# Shaping a minibinder against a radical SAM protein

The target is a radical SAM protein from Nitrososphaerota, possibly a single domain of it. The binding site spans a helical surface and neighbouring strands and loops.

Target sequence: MDSSDDIFVYGMDPRTAKGMEPNREALEELFTAIMSTGVEHTKPTHGTLAGAIADEKLLPNLSRIMKAGPDNMIGVQAGFETGSLRLIGKYADRKLAPYDPSEWHWVVKEGVKSMNENYWIPAFTLIMGLDNDETPEDSWETIRLLSELEHEQPDSMFTATALNFVPIGLLGKF

Starting binder: GYKYTIKPLGDFDDEEDKENLEAFEDFIDMILAQIELFDDFDDESGEIFIRAGLFAIKYFAKQNDLDVTITR

Predicted complex (target, then binder):
């Protein structure tokens, strides 16, 4: 079994009802067990930028367990969704935990930096049409955040993949 | 590679508008660079990724009163 079956939020254990409790030890146990099967490569399927930086030992420990390095970079699908502070706070508060929506731009920038430093490459998901009251200002926040990231961290490695949400009332119009 | 043009559909006159247009060019450049990595792939996954990237450019352009033409 490879890591493609694992869906989880880094640095959190939703089962505890605390929502902010680190899940680092569980992830370390999981990937240790996977690597003990003799697989050459493994990777998590999903993670969060916030979870990756909220527990400073998480990525270094996972990178060691998974034997990450310059010749074995770890790709992870990392929820980004939007650069809009308004929308991220409204629809994606689990992506933020343990941080406030006002910290989202910092979380994104620090998350990419931390991941890259530990040999991880986030693949961002961008959600278009997150709700019906999305405004041009929301869209510009996303565009500007990505531009700032590129200019402030010119050596950063990440990709962006777009997901299209069509409001139910528009499904027959496409 | 891919080439593009951006035509503002409204007034983009002040400093914030100019900065936004530059940021939008960065966004397009980023998406197109990623798409070009899949141009040599001759499978369904590459095609889906390319179409999603082109659609995202057009979606964000429309949201911000920009008309973007993209050609190969």
């Amino acid at each position: 079994m490879d890591s493609s079956d694992d869906i989880f939020v880094y640095g959190m254990d939703p089962r505890t009802a605390k929502g902010m409790e680190p899940n680092r030890e569980a992830l370390e146990e999981l990937f240790t067990a996977i690597m003990s099967t003799g697989v050459e490569h493994t990777k998590p399927t999903h993670g969060t930028l916030a979870g990756a930086i909220a527990d400073e030992k998480l990525l270094p420990n996972l990178s060691r367990i998974m034997k990450a390095g310059p010749d074995n970079m770890i790709g992870v699908q990392a929820g980004f969704e939007t650069g809009s502070l308004r929308l991220i706070g409204k629809y994606a508060d689990r992506k933020l935990a343990p941080y406030d929506p006002s910290e989202w731009h910092w979380v994104v920038k620090e998350g990419v930096k931390s991941m890259n430093e530990n040999y991880w490459i986030p693949a961002f998901t961008l959600i278009m049409g997150l709700d019906n009251d999305e405004t041009p200002e929301d869209s510009w926040e996303t565009i500007r955040l990505l531009s700032e990231l590129e200019h402030e961290q010119p050596d950063s490695m990440f990709t962006a993949t777009a997901l299209n949400f069509v409001p139910i009332g528009l499904l027959g119009k496409f | 590679g891919y080439k593009y043009t951006i035509k503002p559909l409204g007034d983009f006159d002040d400093e914030e508008d100019k900065e936004n247009l530059e940021a939008f060019e960065d966004f397009i450049d980023m998406i197109l660079a990623q798409i070009e990595l899949f141009d040599d792939f001759d499978d369904e996954s590459g095609e889906i990724f390319i179409r999603a990237g082109l659609f995202a450019i057009k979606y964000f352009a429309k949201q911000n009163d920009l008309d973007v033409t993209i050609t190969r």

The 72-residue binder meets the site with two helices. Residues numbered up to 72 below are the binder's, and those above 100 are the target's. All structures and binding changes are computed predictions, unconfirmed by measurement. Each variant is built on, and compared with, the best design so far, called the incumbent.

## M30->I, Q34->S, K62->D

Problem: Are these mutations together affinity-enhancing, affinity-reducing or affinity-neutral?

Solution: Strongly affinity-enhancing in the prediction, so this variant becomes the incumbent. On the first helix, M30 rested against target F158, whereas branched I30 also reaches L146 and E150. The shorter S34 keeps glutamine's hydrogen bond to the A160 backbone, and I31 now meets A160. Position 62 makes no lasting contact either way. A snugger first helix may outweigh losses elsewhere, including Y59's bond to E134, but no single mutation can be credited.

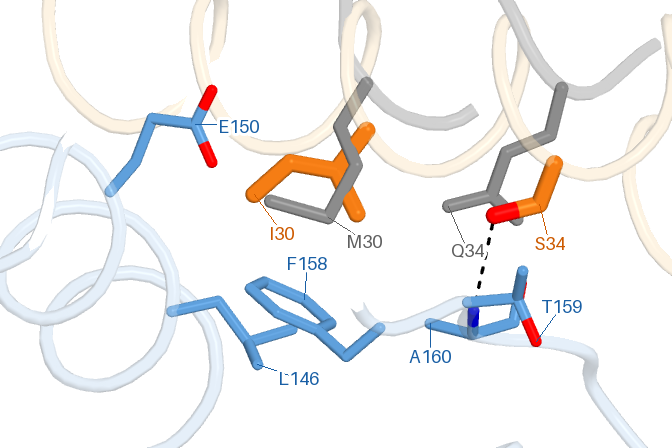
M30->I and Q34->S, with old side chains gray, new ones orange, and target L146, E150, F158, T159 and A160 blue. Here and below, any dashes link polar atoms that lie close in one sampled model; the discussion ignores those that don't recur across predictions.

## F27->I, I30->M, F60->Y

Problem: Where does this variant land relative to the incumbent?

Solution: Far below it in predicted binding. F27 covered target I143 and L146, I30 lay against L146 and F158, and the second helix's F60 met M128 and S139. The variant cannot be placed reliably, so its contacts are unknown. Removing a ring and adding a hydroxyl may disturb this largely nonpolar core.

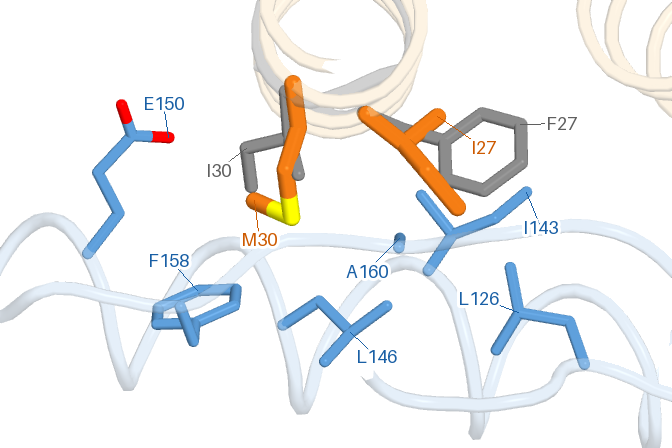
I30->M and F27->I beside target I143, L146, E150 and F158.

## D26->K, F49->V, F55->P

Problem: Is this variant a stronger binder?

Solution: No, it is predicted to be much weaker, and its position on the target is uncertain. D26 hydrogen-bonded to target S147 and H151, F49 grazed L163, and F55 leaned on M128. Lysine reverses the charge at 26, and proline probably distorts the second helix.

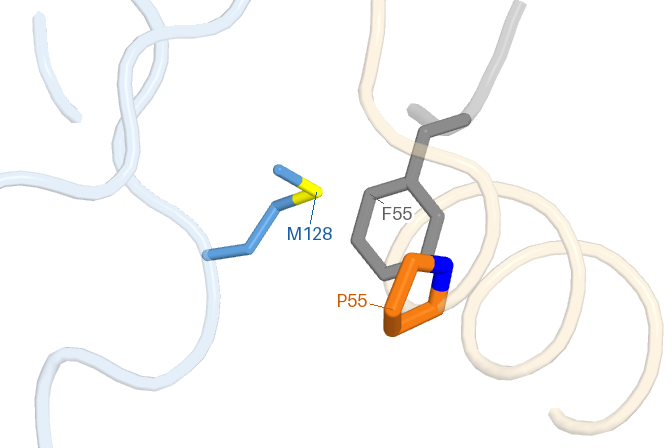
F55->P near target M128, with the variant overlaid on the earlier design's pose.

## E16->L, F24->Q, Q63->F

Problem: Does this combination enhance affinity, reduce it or leave it unchanged?

Solution: It sharply reduces predicted affinity. F24 sat against target W140 and I143, which polar Q24 only skims. F63 trades a hydrogen bond to S139 for packing around P136, and L16 loses a faint contact with R144. Uncovering the hydrophobic patch beneath position 24 is a plausible cause.

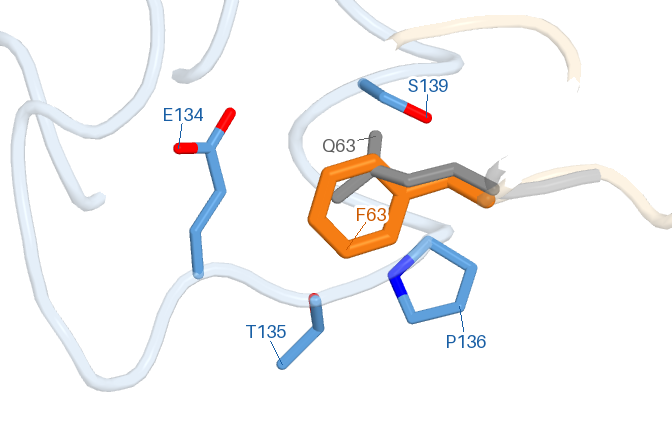
Q63->F beside target E134, T135, P136 and S139.

## F24->I, L37->Y, Q63->R

Problem: Where does this variant stand against the incumbent?

Solution: Far below it, by computation. I24 keeps target W140 but loses I143, Y37 gives up a light touch on T159, and R63 forfeits the S139 hydrogen bond. Position 24 may need a ring's reach as well as hydrophobicity, though the accompanying mutations cloud that inference.

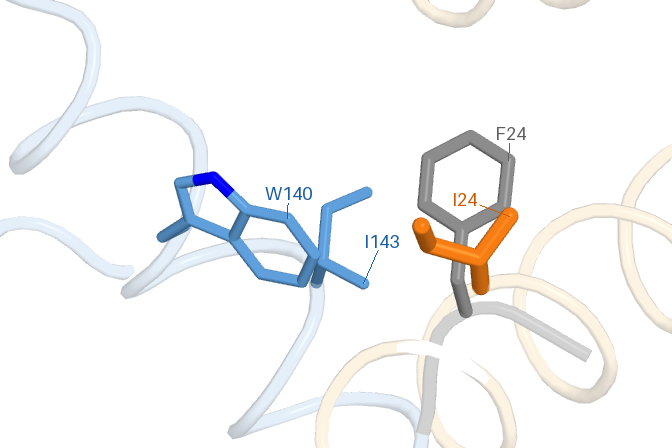
F24->I beside target W140 and I143.

## N20->Y

Problem: Does this variant bind more strongly?

Solution: No, it is expected to bind about as well, and the incumbent stays. Tyrosine still lies against target W140 but lacks asparagine's hydrogen bond to R144. Binder N64 loses W140, while A23 gains it and Y59 bonds to E134 again. These exchanges appear to cancel.

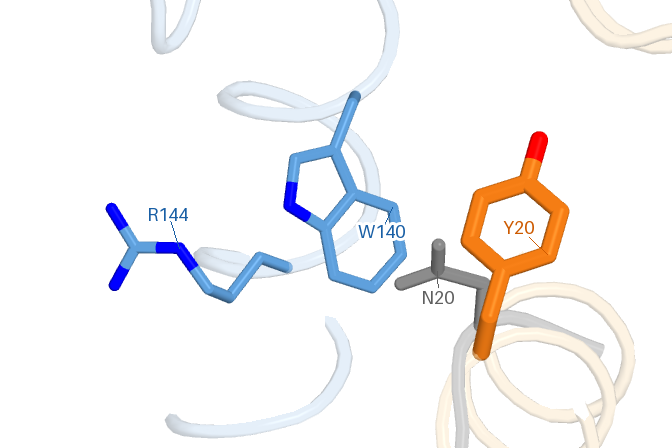
N20->Y beside target W140 and R144.

## I30->R, Y59->L, N64->W

Problem: Is this set affinity-enhancing, affinity-reducing or affinity-neutral?

Solution: Heavily affinity-reducing, as modelled. R30 forms a salt bridge with target E150 but leaves L146, and S34 loses its bond to A160. L59 still meets M128, while W64 swaps a hydrogen bond to W140 for broader packing. The new contacts apparently cannot replace the original fit.

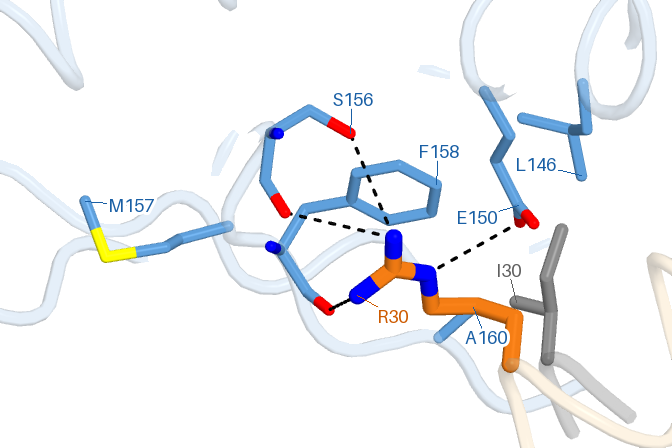
I30->R among target L146, E150, S156 and F158.

## N20->M, A23->N, D26->H

Problem: Does this variant land above, below or level with the incumbent?

Solution: Far below it in the prediction, with no dependable bound arrangement. N20 bonded to target R144, D26 bonded to S147 and H151, and A23 brushed I143 and S147. Since N20->Y tolerated losing the R144 bond, crowding at 23 or losing aspartate at 26 seems more suspect.

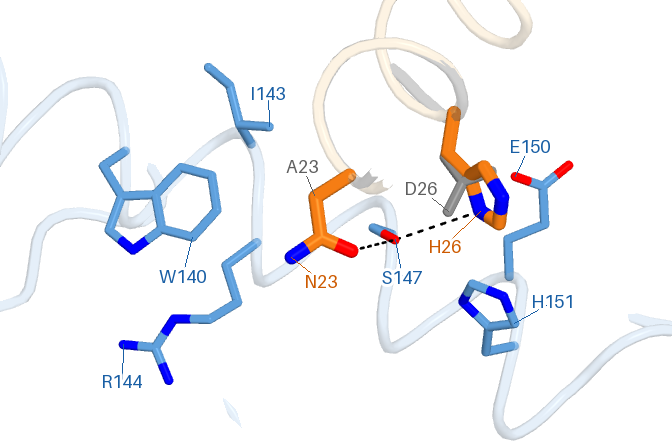
D26->H and A23->N near target I143, R144, S147 and H151.

## F49->M, A52->N, L54->K

Problem: Do these mutations make a stronger binder?

Solution: Yes, it is predicted to be stronger and becomes the incumbent. On the second helix, A52 hardly reached target A162, whereas N52 rests against it and hydrogen-bonds to its backbone. M49 remains marginal, and position 54 stays off the interface. Elsewhere, Y59 engages E134 and V166, and D62 forms a salt bridge with K173. An amide suits exposed strand backbone, making N52 a likely but unproven contributor.

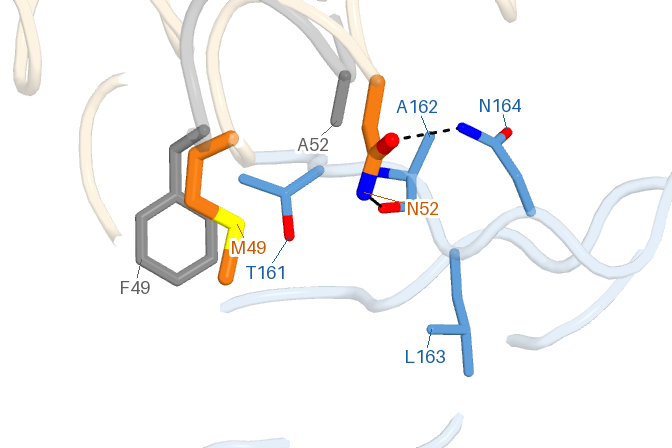
A52->N and F49->M along target T161, A162, L163 and N164.

## Q63->M

Problem: Is this mutation affinity-enhancing, affinity-reducing or affinity-neutral?

Solution: Affinity-enhancing by prediction, and it is carried forward. Glutamine only skimmed the target around T135 and P136, while methionine settles against both. Its flexible, nonpolar chain probably suits the proline ring and threonine methyl group better than an amide does.

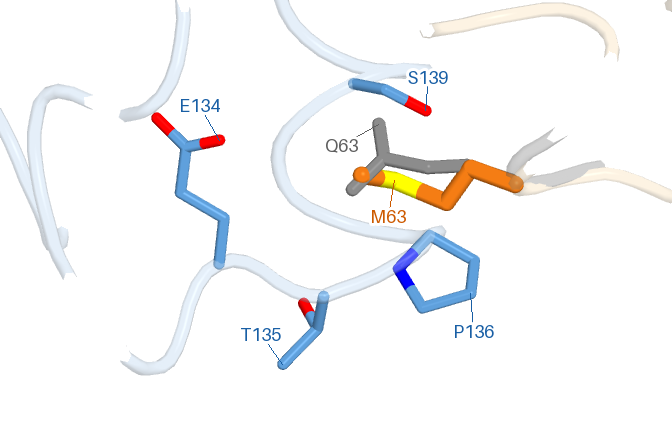
Q63->M beside target E134, T135, P136 and S139.

## I30->E, K58->I, F60->M

Problem: Where does this variant fall relative to the incumbent?

Solution: Far below it in modelled binding. E30 loses target L146 and brings a negative charge close to E150, probably causing repulsion. I58 loses lysine's contact with F174. M60 retains phenylalanine's partners, although binder F55 comes away from M128.

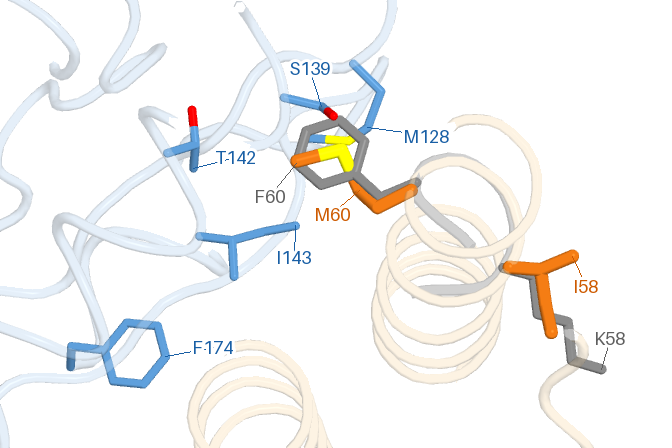
F60->M and K58->I with target M128, S139, T142, I143 and F174.

## D26->H, I30->M, N52->L

Problem: Is this variant a tighter binder?

Solution: No, it is computed to be much weaker and has no trustworthy placement. Leucine's side chain cannot reproduce N52's bond to target A162. The other mutations put D26's bonds to S147 and H151, and I30's fit against L146, at risk. Any of these could contribute.

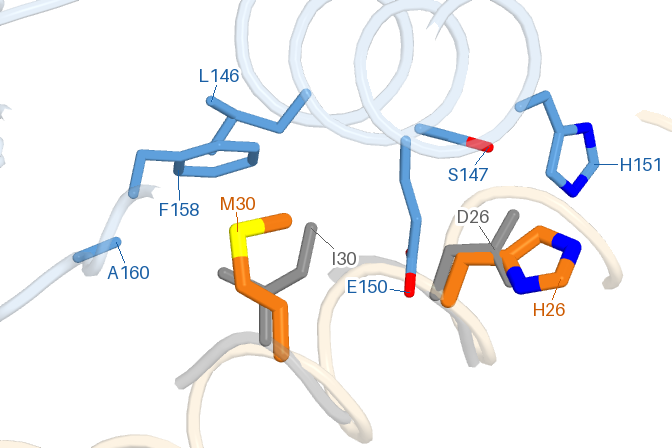
I30->M and D26->H near target L146, S147, H151 and F158.

## F55->W, A56->Y, N64->R

Problem: Do these mutations raise affinity, lower it or leave it unchanged?

Solution: They greatly lower predicted affinity, leaving the bound geometry unresolved. F55 nestled among target M128, N164, V166, L171 and F174, A56 touched M128, and N64 bonded to S139 and W140. Every replacement is larger, so crowding is a reasonable guess.

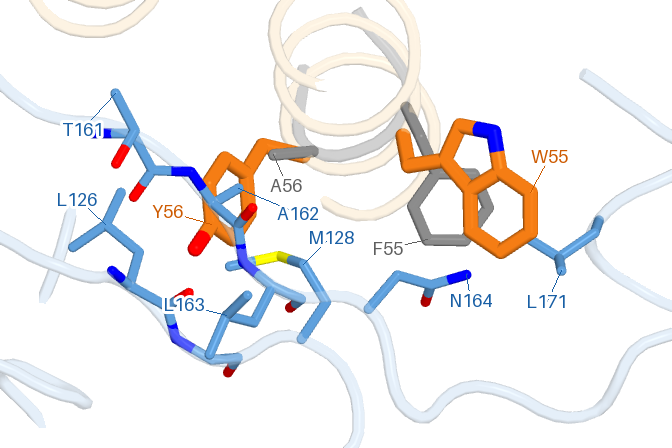
F55->W and A56->Y near target M128, N164 and L171, with the variant overlaid on the earlier design's pose.

## N64->Q

Problem: Where does this variant land relative to the incumbent?

Solution: Below it, according to the prediction. Glutamine keeps the bond to target S139 and reaches the P136 backbone and I143, but abandons W140. Binder F24 also loses W140, and N20 loses its bond to R144. One extra methylene seems enough to unsettle this neighbourhood.

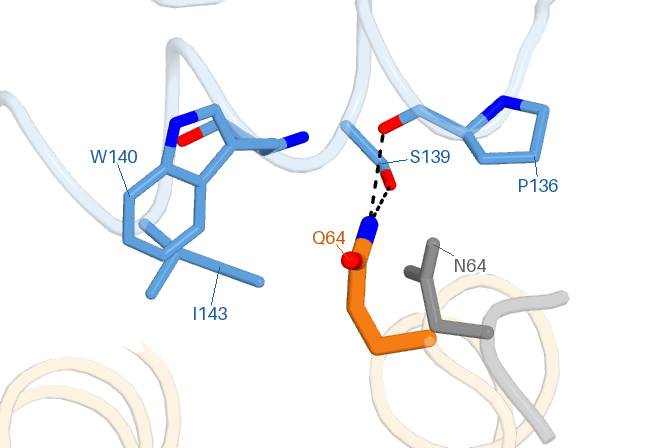
N64->Q among target P136, S139, W140 and I143.

## F60->I

Problem: Is this variant a stronger binder?

Solution: No, it is predicted to be weaker. Isoleucine keeps target M128, S139 and I143 but misses T142. The hydrogen bonds from Y59 to E134 and from N64 to S139 also disappear. The larger ring probably fills this space better and helps position its neighbours.

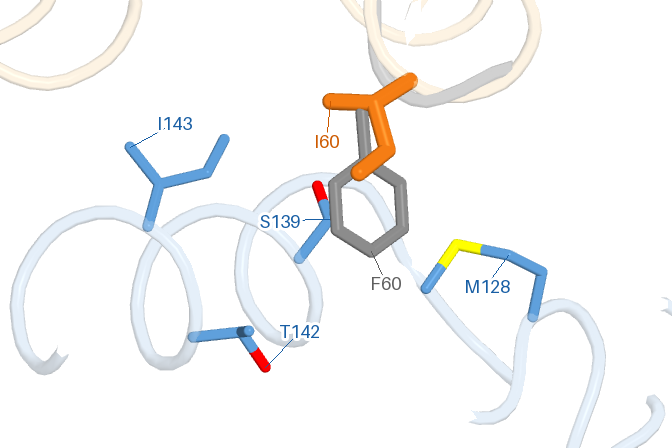
F60->I among target M128, S139, T142 and I143.

## The resulting design

The overall best design carries M30->I, Q34->S, F49->M, A52->N, L54->K, K62->D and Q63->M. It is predicted to bind far better than the start, with a confidently modelled interface.

Final binder: GYKYTIKPLGDFDDEEDKENLEAFEDFIDIILASIELFDDFDDESGEIMIRNGKFAIKYFADMNDLDVTITR

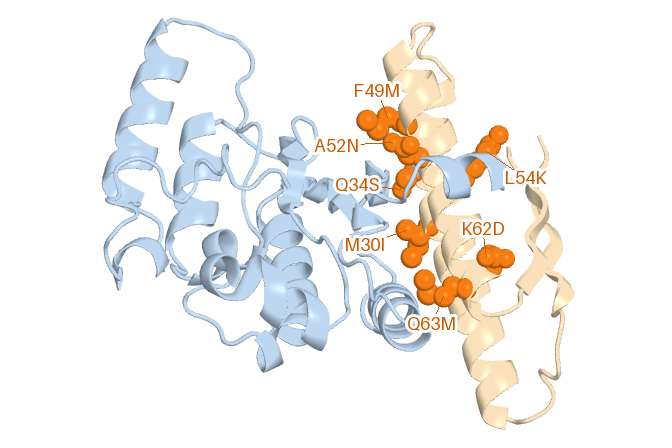
The final complex, with the target pale blue, the binder pale orange and side chains that differ from the start as orange spheres.

## What this target wants

The predictions favor a hydrophobic core, with binder F24, F27 and I30 covering target W140, I143, L146 and F158. On the second helix, they favor aromatic F55, Y59 and F60 with small A56 around target M128, and flexible, nonpolar M63 against P136.

Around that core, they favor short polar side chains: D26 for target S147 and H151, S34 and N52 for the strand backbone, and N64 for S139 and W140. Single mutations support the choices at 60, 63 and 64 and suggest latitude at 20, while the other preferences are inferred from combined changes.

The predictions discourage lengthening N64 or replacing F60 with isoleucine. More tentatively, they argue against charge at 30, losing the rings at 24 and 27, replacing D26, proline at 55, and extra bulk at 55 and 56.